Mutating a nanobody against Paramecium inosine triphosphate pyrophosphatase

The target, inosine triphosphate pyrophosphatase from Paramecium: MRKVIYLYTKLAPKKHTIILCTGNKNKLKEFIQIMGDQFHIDSEPVDLPELQGPPLQIAKEKALLAYEKMGKACVTEDTSLCFNALNGMPGPYVKWFLDAAGPEGLSKMLDGFEDKTGYAQCILSYMGPELKEPLQFVGQTQGVIVRPRGPRNFGWDPIFQPDGYTDTYAEMDKDVKNKISHRLKAIQKFIDHFLVN

The starting nanobody, numbered sequentially like the target rather than by an antibody scheme: EVQLVESGGGVVQPGGSLRLSCVASRIIVSLRYMAWYRQTPGNQRDWLATINALGETNYADSVKGRFTVSRDNAKNTVYLQMNSLRPEDTALYYCRDSWYGYWGQGTLVTVSS

Modelled complex:
Amino acid sequence: MRKVIYLYTKLAPKKHTIILCTGNKNKLKEFIQIMGDQFHIDSEPVDLPELQGPPLQIAKEKALLAYEKMGKACVTEDTSLCFNALNGMPGPYVKWFLDAAGPEGLSKMLDGFEDKTGYAQCILSYMGPELKEPLQFVGQTQGVIVRPRGPRNFGWDPIFQPDGYTDTYAEMDKDVKNKISHRLKAIQKFIDHFLVN
Amino acid sequence: EVQLVESGGGVVQPGGSLRLSCVASRIIVSLRYMAWYRQTPGNQRDWLATINALGETNYADSVKGRFTVSRDNAKNTVYLQMNSLRPEDTALYYCRDSWYGYWGQGTLVTVSS
């Protein structure tokens, strides 16, 4: 099985199919933009609970639940925005903060702290019938938290300014963002695992 | 599947008012960060206004003081009240769920004498 898969991939670069378990159109759009034509992407929204815990544990449990509901190999994606002054919070709970207070309120959480640094994190979790536990691929992009700038097209993008740039994610050209983002970095690790190895 | 349906557009004279509606299905607008945009032909969609779950609102400078976003939770509807309309407000108007990325189909507003 393993040798046949490697040989097939190496000799005939056929697109593998990925089922991404998401109802989030923003995540799906970025995932497709980053993957290009390396994979064939199907998506399926799966109703999953909002879990508590460390980010890797949350991502692991969501992948197991998605696999149980799907009955076949699939990928889940977990996004965090992590403030260093708050020891990684809001982390995986960032959606709740954004819904409640918007990027405006979220950026103000650091007003009492001198350290404005943080990181965006993407965890891709693959679960398939060959595995006892999900494989997890983590991508991070370092930056600073600022008052919102740019379009409110995607969540907290207006408040995250990656290191080395003067633009927030929201102000960036999407092609530029997708070449340096936390999502790209997680996806590249996923690609390296499944297409190279 | 989430759907957002805008309505209430039309033709109005400068200085006039319109109220746009955005009815949502399969999301609860009172729990979401919702936004209004507009688009003129050949241009990208411009952000106008937002309302968060706490009811706090924010506006782009171009519409601040003239436009008001609100919602009716019982009708699962977000509104954009547009006052003191100008010819440059002529555009296709959209509502959007910013986290999940759903767009409506848009409603046309034309401001002309």

All structures and effects on binding here are computed, not measured, and they may be mistaken.

What happens when the nanobody receives p.Tyr100Asp? Tyr100, in CDR3, rests against the target's Asn24 and Lys95, and its backbone hydrogen-bonds to that of the target's Lys25. Predicted binding is weaker, and the starting sequence remains the working design. The mutant has no reliable docking position, so its contacts cannot be read. Aspartate might seem suited to a site near two lysines, but it probably cannot replace the broad surface of a ring.

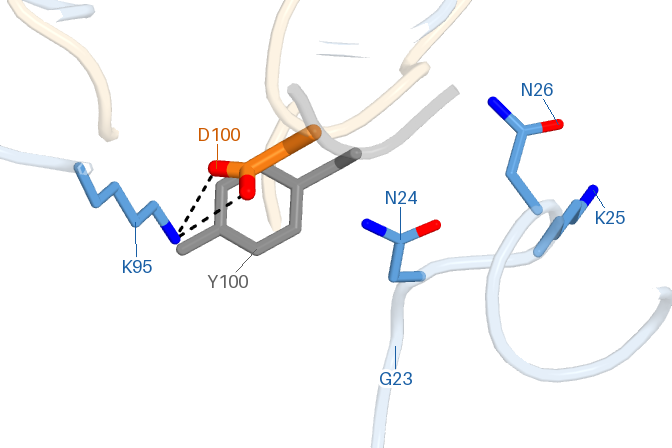
The site of p.Tyr100Asp beside the target's Asn24, Lys25 and Lys95, with the old side chain gray, the new one orange and target residues blue. Here and below, any dashes link polar atoms that lie close in one sampled model; some don't hold up in repeat predictions, and the text doesn't count them.

What if p.Tyr100Asp comes together with p.Tyr102Asn? The second tyrosine, also in CDR3, lies against the target's Lys25 and hydrogen-bonds to the backbone of its Gly23. The pair is predicted to bind worse than the working design and is dropped. Again the placement is uncertain. Since Asp100 alone is enough to cause a decline, this says little about Asn102.

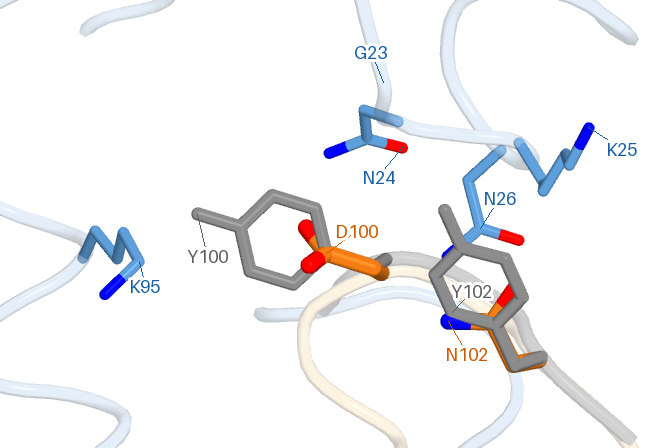
The p.Tyr100Asp and p.Tyr102Asn mutant laid onto the earlier pose, near the target's Gly23, Asn24, Lys25 and Lys95.

How does p.Tyr100Phe fare alongside p.Asn58Gly? Tyr100 sits against the target's Asn24 and Lys95, while Asn58, in CDR2, touches the target's Glu104. Predicted binding is reduced, and neither mutation is kept. No dependable complex emerges. Phenylalanine keeps the ring without its hydroxyl, and glycine removes a side chain and loosens the backbone, so either could be responsible.

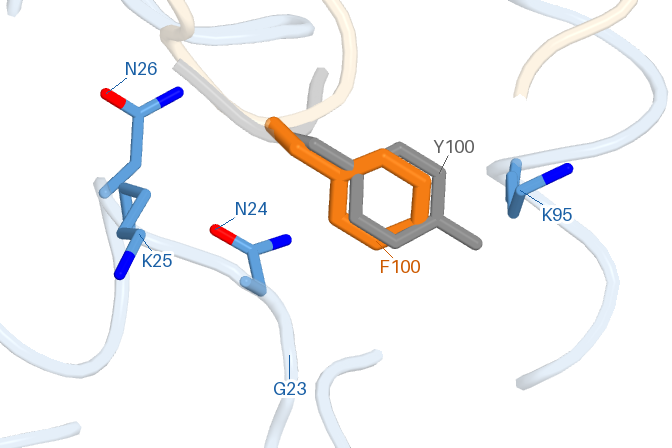
The p.Tyr100Phe side chain laid onto the earlier pose, near the target's Asn24, Lys25 and Lys95.

What do p.Arg32Tyr and p.Gly101Asn do together? Arg32, in CDR1, holds a positive charge near the target's equally positive Lys95, and Gly101, in CDR3, only grazes the target's Lys25 and Asn26. This mutant is predicted to bind worse, so the working design stands. Its position on the target is unresolved. Any relief of repulsion may be outweighed by a poorly fitting ring or the loss of a flexible glycine.

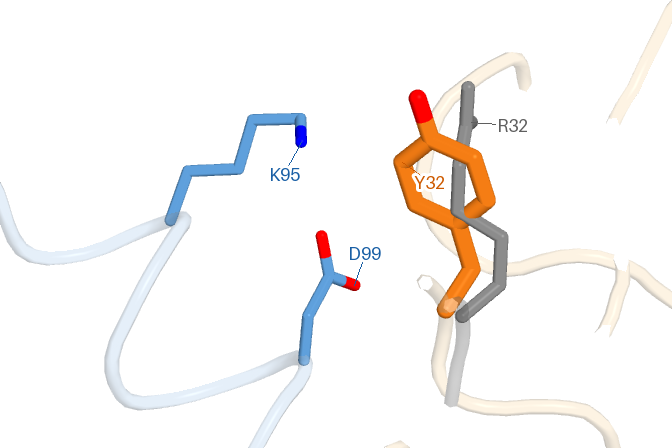
The p.Arg32Tyr side chain laid onto the earlier pose, with the target's Lys95 and Asp99.

What follows from p.Tyr33Phe with p.Leu54Val? Tyr33, in CDR1, contacts the target's Gly102, Pro103 and Arg152. Leu54, in CDR2, leans on the target's Ala100 and shares a backbone hydrogen bond with it. Predicted binding is weaker, and both mutations are discarded. Without a trustworthy pose, the missing hydroxyl cannot be told apart from the shorter aliphatic side chain as the cause.

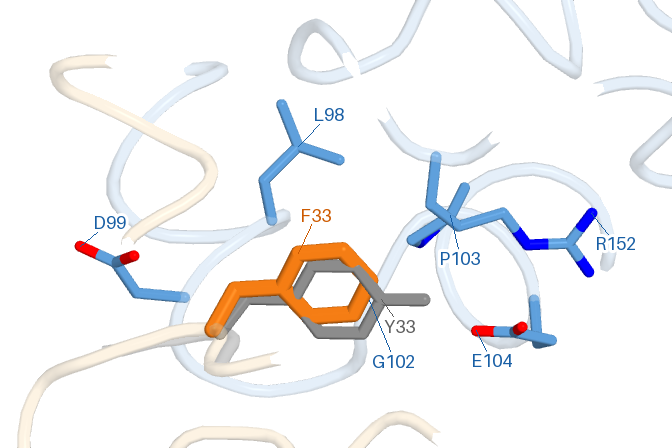
The p.Tyr33Phe side chain laid onto the earlier pose, among the target's Leu98, Gly102, Pro103 and Arg152.

What is the effect of p.Asn52Ala with p.Asn58Asp, both in CDR2? Asn52 touches the target's Ala100 and Ala101 and hydrogen-bonds to the Ala101 backbone, while Asn58 touches the target's Glu104. Predicted binding is much stronger, and this mutant becomes the working design. Ala52 nestles against the target's Ala101, and Asp58 forms a salt bridge with its Arg152. The nanobody's Tyr33 also reaches the target's Leu98, although Glu56 now sits near a like charge, the target's Glu104. A small nonpolar group facing alanine and an acid facing arginine are both plausible gains, but their shares cannot be separated.

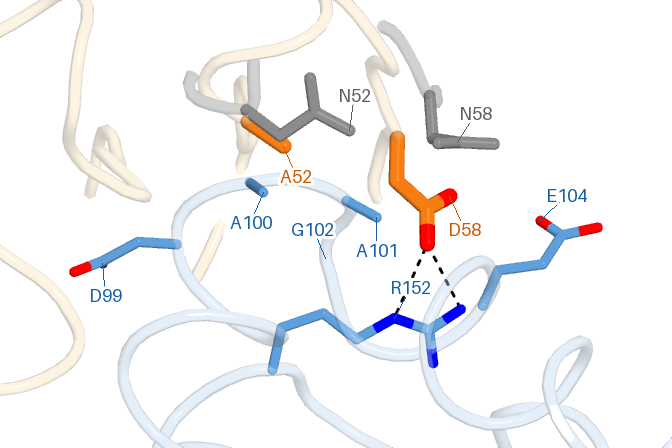
The p.Asn52Ala and p.Asn58Asp mutations, with the target's Ala100, Ala101, Glu104 and Arg152.

What does p.Tyr102Asn do alone in this background? Tyr102 lies along the target's Lys25 and bonds to the backbone of its Gly23. Predicted binding is improved, and Asn102 joins the working design. The asparagine gives up those contacts and hydrogen-bonds to Lys25 instead. A compact polar group seems to suit this lysine better than a ring does, an effect that Asp100 may have masked in the earlier pair.

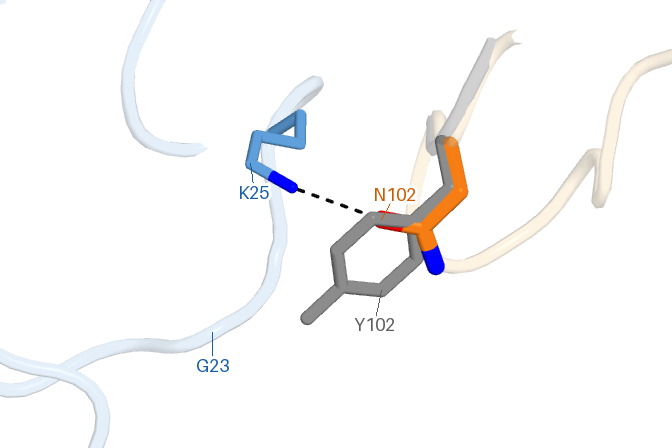
The p.Tyr102Asn mutation beside the target's Gly23 and Lys25.

How does p.Tyr100Asp behave with Ala52, Asp58 and Asn102 in place? Tyr100 still contacts the target's Asn24 and Lys95 and pairs with the backbone of its Lys25. The mutant is predicted to bind worse, so tyrosine stays. This time the contacts can be read: Asp100 keeps the backbone bond, loses the packing against Asn24 and Lys95, and makes no salt bridge. The nanobody's Trp99 picks up the target's Val94, evidently too little to compensate. This supports the idea that the tyrosine's surface matters more here than a negative charge.

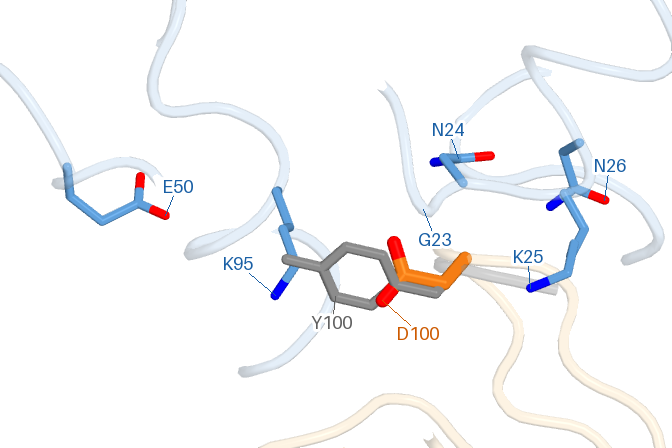
The p.Tyr100Asp mutation, with the target's Asn24, Lys25, Glu50 and Lys95.

What comes of p.Leu31Arg with p.Arg32Lys in CDR1? Leu31 only brushes the target's Asp99, and Arg32 is close to the target's positive Lys95. Predicted binding is stronger, and both mutations are carried forward. Arg31 makes as little contact as leucine did. Lys32 remains near Lys95 but adds a salt bridge to Asp99, the likeliest source of the gain, although the two changes are not separated here.

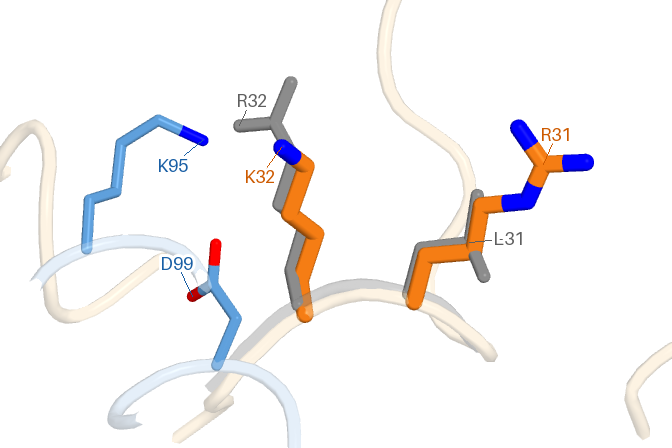
The p.Leu31Arg and p.Arg32Lys mutations near the target's Lys95 and Asp99.

What about p.Ala53Pro with p.Asp58Phe? Ala53 sits against the target's Ala100 and makes backbone hydrogen bonds with its Asp99 and Ala100, while Asp58 pairs with the target's Arg152. Predicted binding is greatly reduced, and the working design is retained. The mutant finds no convincing pose. Proline lacks a backbone amide hydrogen and restricts the loop, and phenylalanine cannot form a salt bridge, so either or both could do the damage.

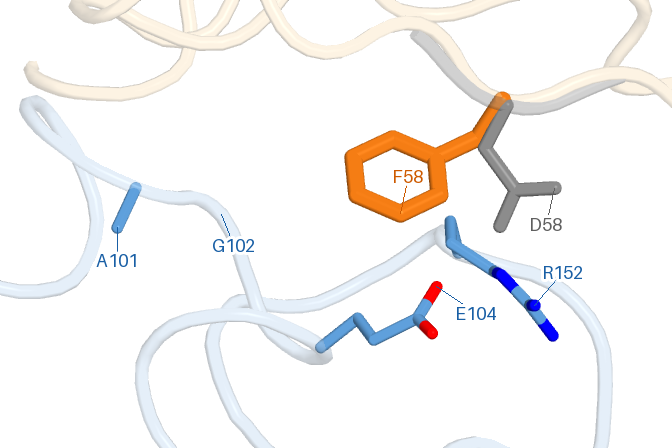
The p.Asp58Phe side chain laid onto the earlier pose, near the target's Glu104 and Arg152.

Does p.Leu54Ile make a difference? Leu54 meets the target's Ala100 through both packing and a backbone hydrogen bond. Predicted binding is essentially unchanged, and leucine is kept. Ile54 preserves both interactions and also touches the target's Ala101. Nonpolar side chains of this size appear interchangeable here, and an added contact need not bring a benefit.

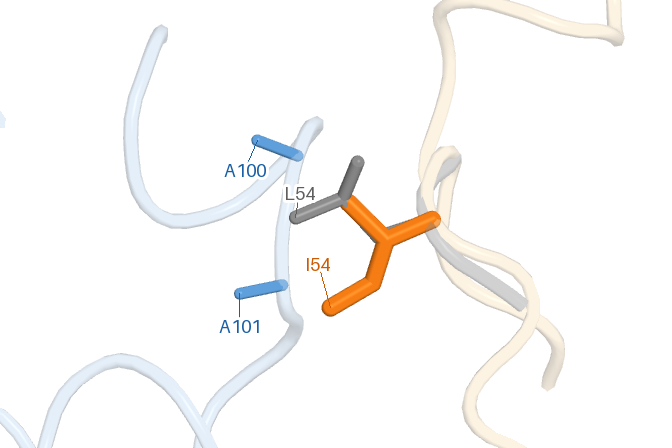
The p.Leu54Ile mutation against the target's Ala100 and Ala101.

How do p.Leu54Thr and p.Tyr100His fare as a pair? Leu54 rests on the target's Ala100, and Tyr100 contacts the target's Asn24 and Lys95 and the backbone of its Lys25. The mutant is predicted to bind far worse and is set aside. Thr54 keeps its backbone bond and swaps packing for a further hydrogen bond to the Ala100 backbone. His100 loses the tyrosine's contacts and only skims the target's Gly23, Lys25 and Asn26. The nanobody's Tyr33 also leaves the target's Leu98, and its Tyr37 loses a hydrogen bond to the target's Asn153. Lost packing at both mutated sites may contribute, so neither can be singled out.

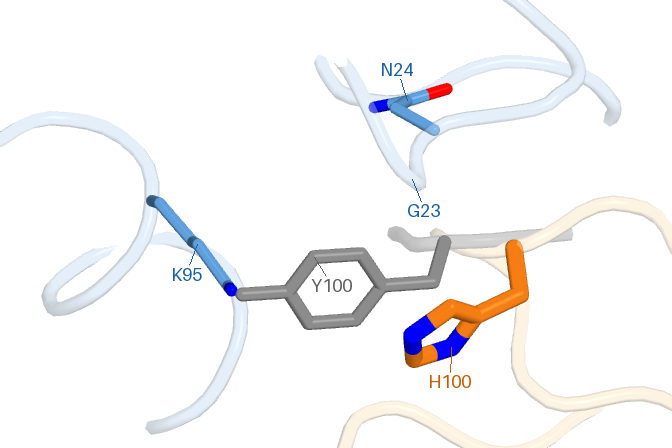
The p.Tyr100His mutation, with the target's Gly23, Asn24 and Lys95.

What happens with p.Arg31Ser? Arg31 has only a glancing contact with the target's Asp99. Predicted binding stays about level, and the working design keeps arginine. Ser31 is just as peripheral. Since neither length nor charge seems needed here, the earlier CDR1 gain more probably comes from Lys32.

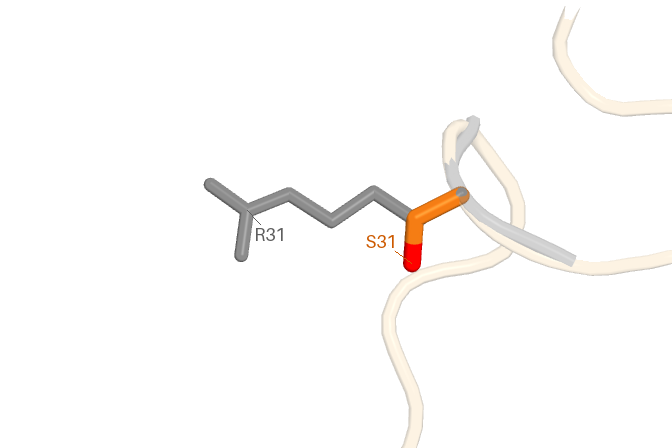
The p.Arg31Ser mutation, with no target residue close enough to be drawn.

What results from p.Tyr100Thr with p.Gly101Glu? Tyr100 lies against the target's Asn24 and Lys95 and bonds to its Lys25 backbone, whereas Gly101 hardly meets the target's Lys25 and Asn26. Predicted binding is much weaker, and neither mutation is adopted. Thr100 makes no lasting contact, and Glu101 settles against the target's Asn24. The nanobody's Arg96 and Ser98 lose their hydrogen bonds to the target's Asn26, and its Tyr37 now merely touches the target's Asn153 where it had hydrogen-bonded. A new bond from Trp99 to the target's Asp99 does not make up for this. Removing the ring and the glycine together probably shifts how CDR3 sits.

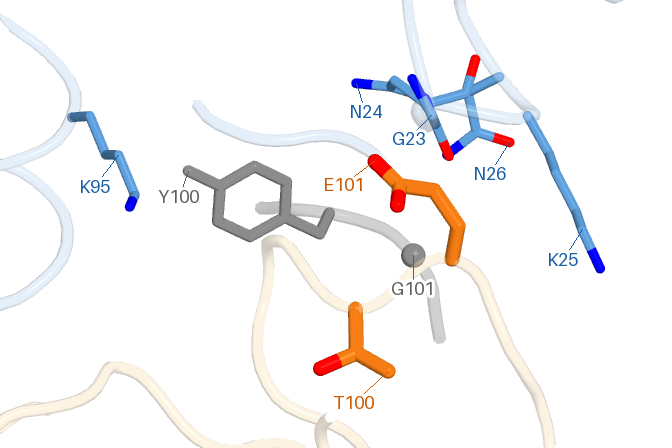
The p.Tyr100Thr and p.Gly101Glu mutations, with the target's Asn24, Lys25, Asn26 and Lys95.

What does p.Thr50Gln do? In the working design, Thr50 of CDR2 makes only faint contact with the target's Arg152. Predicted binding is sharply reduced, so threonine remains. Gln50 does hydrogen-bond to Arg152, and the nanobody's Glu56 gains a salt bridge with the target's Lys108. However, Asp58 comes near the target's negative Glu104, and Tyr37 loses its hydrogen bond to the target's Asn153. The longer side chain may displace its neighbors around Arg152, though the contacts do not fully explain so large a drop.

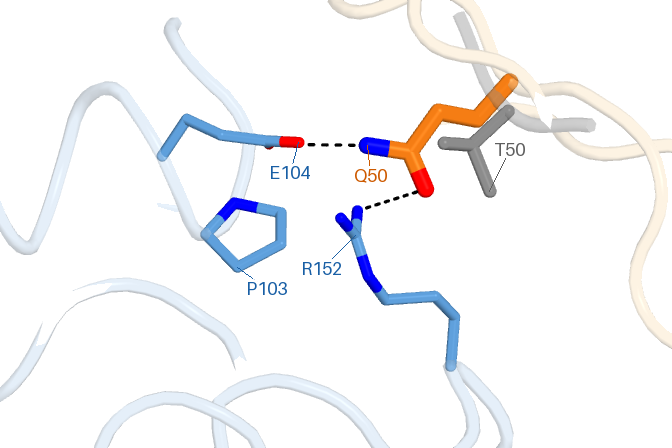
The p.Thr50Gln mutation, with the target's Pro103, Glu104 and Arg152.

The best design overall carries p.Leu31Arg, p.Arg32Lys, p.Asn52Ala, p.Asn58Asp and p.Tyr102Asn. It has a confidently modelled interface and is predicted to bind far better than the starting nanobody.

Its sequence is: EVQLVESGGGVVQPGGSLRLSCVASRIIVSRKYMAWYRQTPGNQRDWLATIAALGETDYADSVKGRFTVSRDNAKNTVYLQMNSLRPEDTALYYCRDSWYGNWGQGTLVTVSS

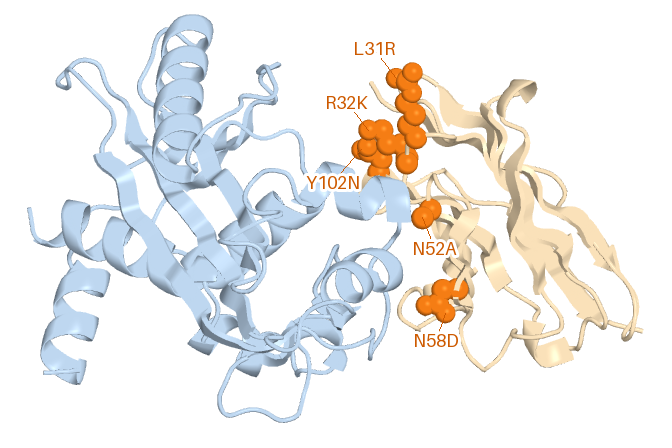
The whole final complex, with the target pale blue, the nanobody pale orange and the side chains that differ from the start as orange spheres.

Around the target's Asn24, Lys25, Asn26 and Lys95, the predictions favor a CDR3 that combines aromatic packing with hydrogen bonds. The nanobody's Trp99 and Tyr100 supply the rings, Arg96 and Ser98 bond to the target's Asn26, and a small polar Asn102 meets its Lys25. Every mutant lacking Tyr100 is predicted to bind worse, though only aspartate is tested alone. Arg96, Ser98 and Trp99 are never varied, so their importance is inferred from contacts.

Along the target's stretch from Leu98 to Pro103, the predictions favor the nanobody's Tyr33, small alanines at 52 and 53, and leucine or isoleucine at 54, with the backbone hydrogen bonds of 53 and 54 intact. They also favor Lys32 opposite the target's Asp99, while position 31 accepts arginine or serine. At the target's Arg152 and Asn153, they favor an acidic Asp58 and a short Thr50, with the framework's Tyr37 and Trp47 undisturbed.

The predictions argue against aspartate at 100 and glutamine at 50. Less certainly, because these come only in pairs, they argue against proline at 53, removing the acid at 58 and replacing Gly101. They favor keeping the existing packing and hydrogen bonds over adding a polar contact at their expense.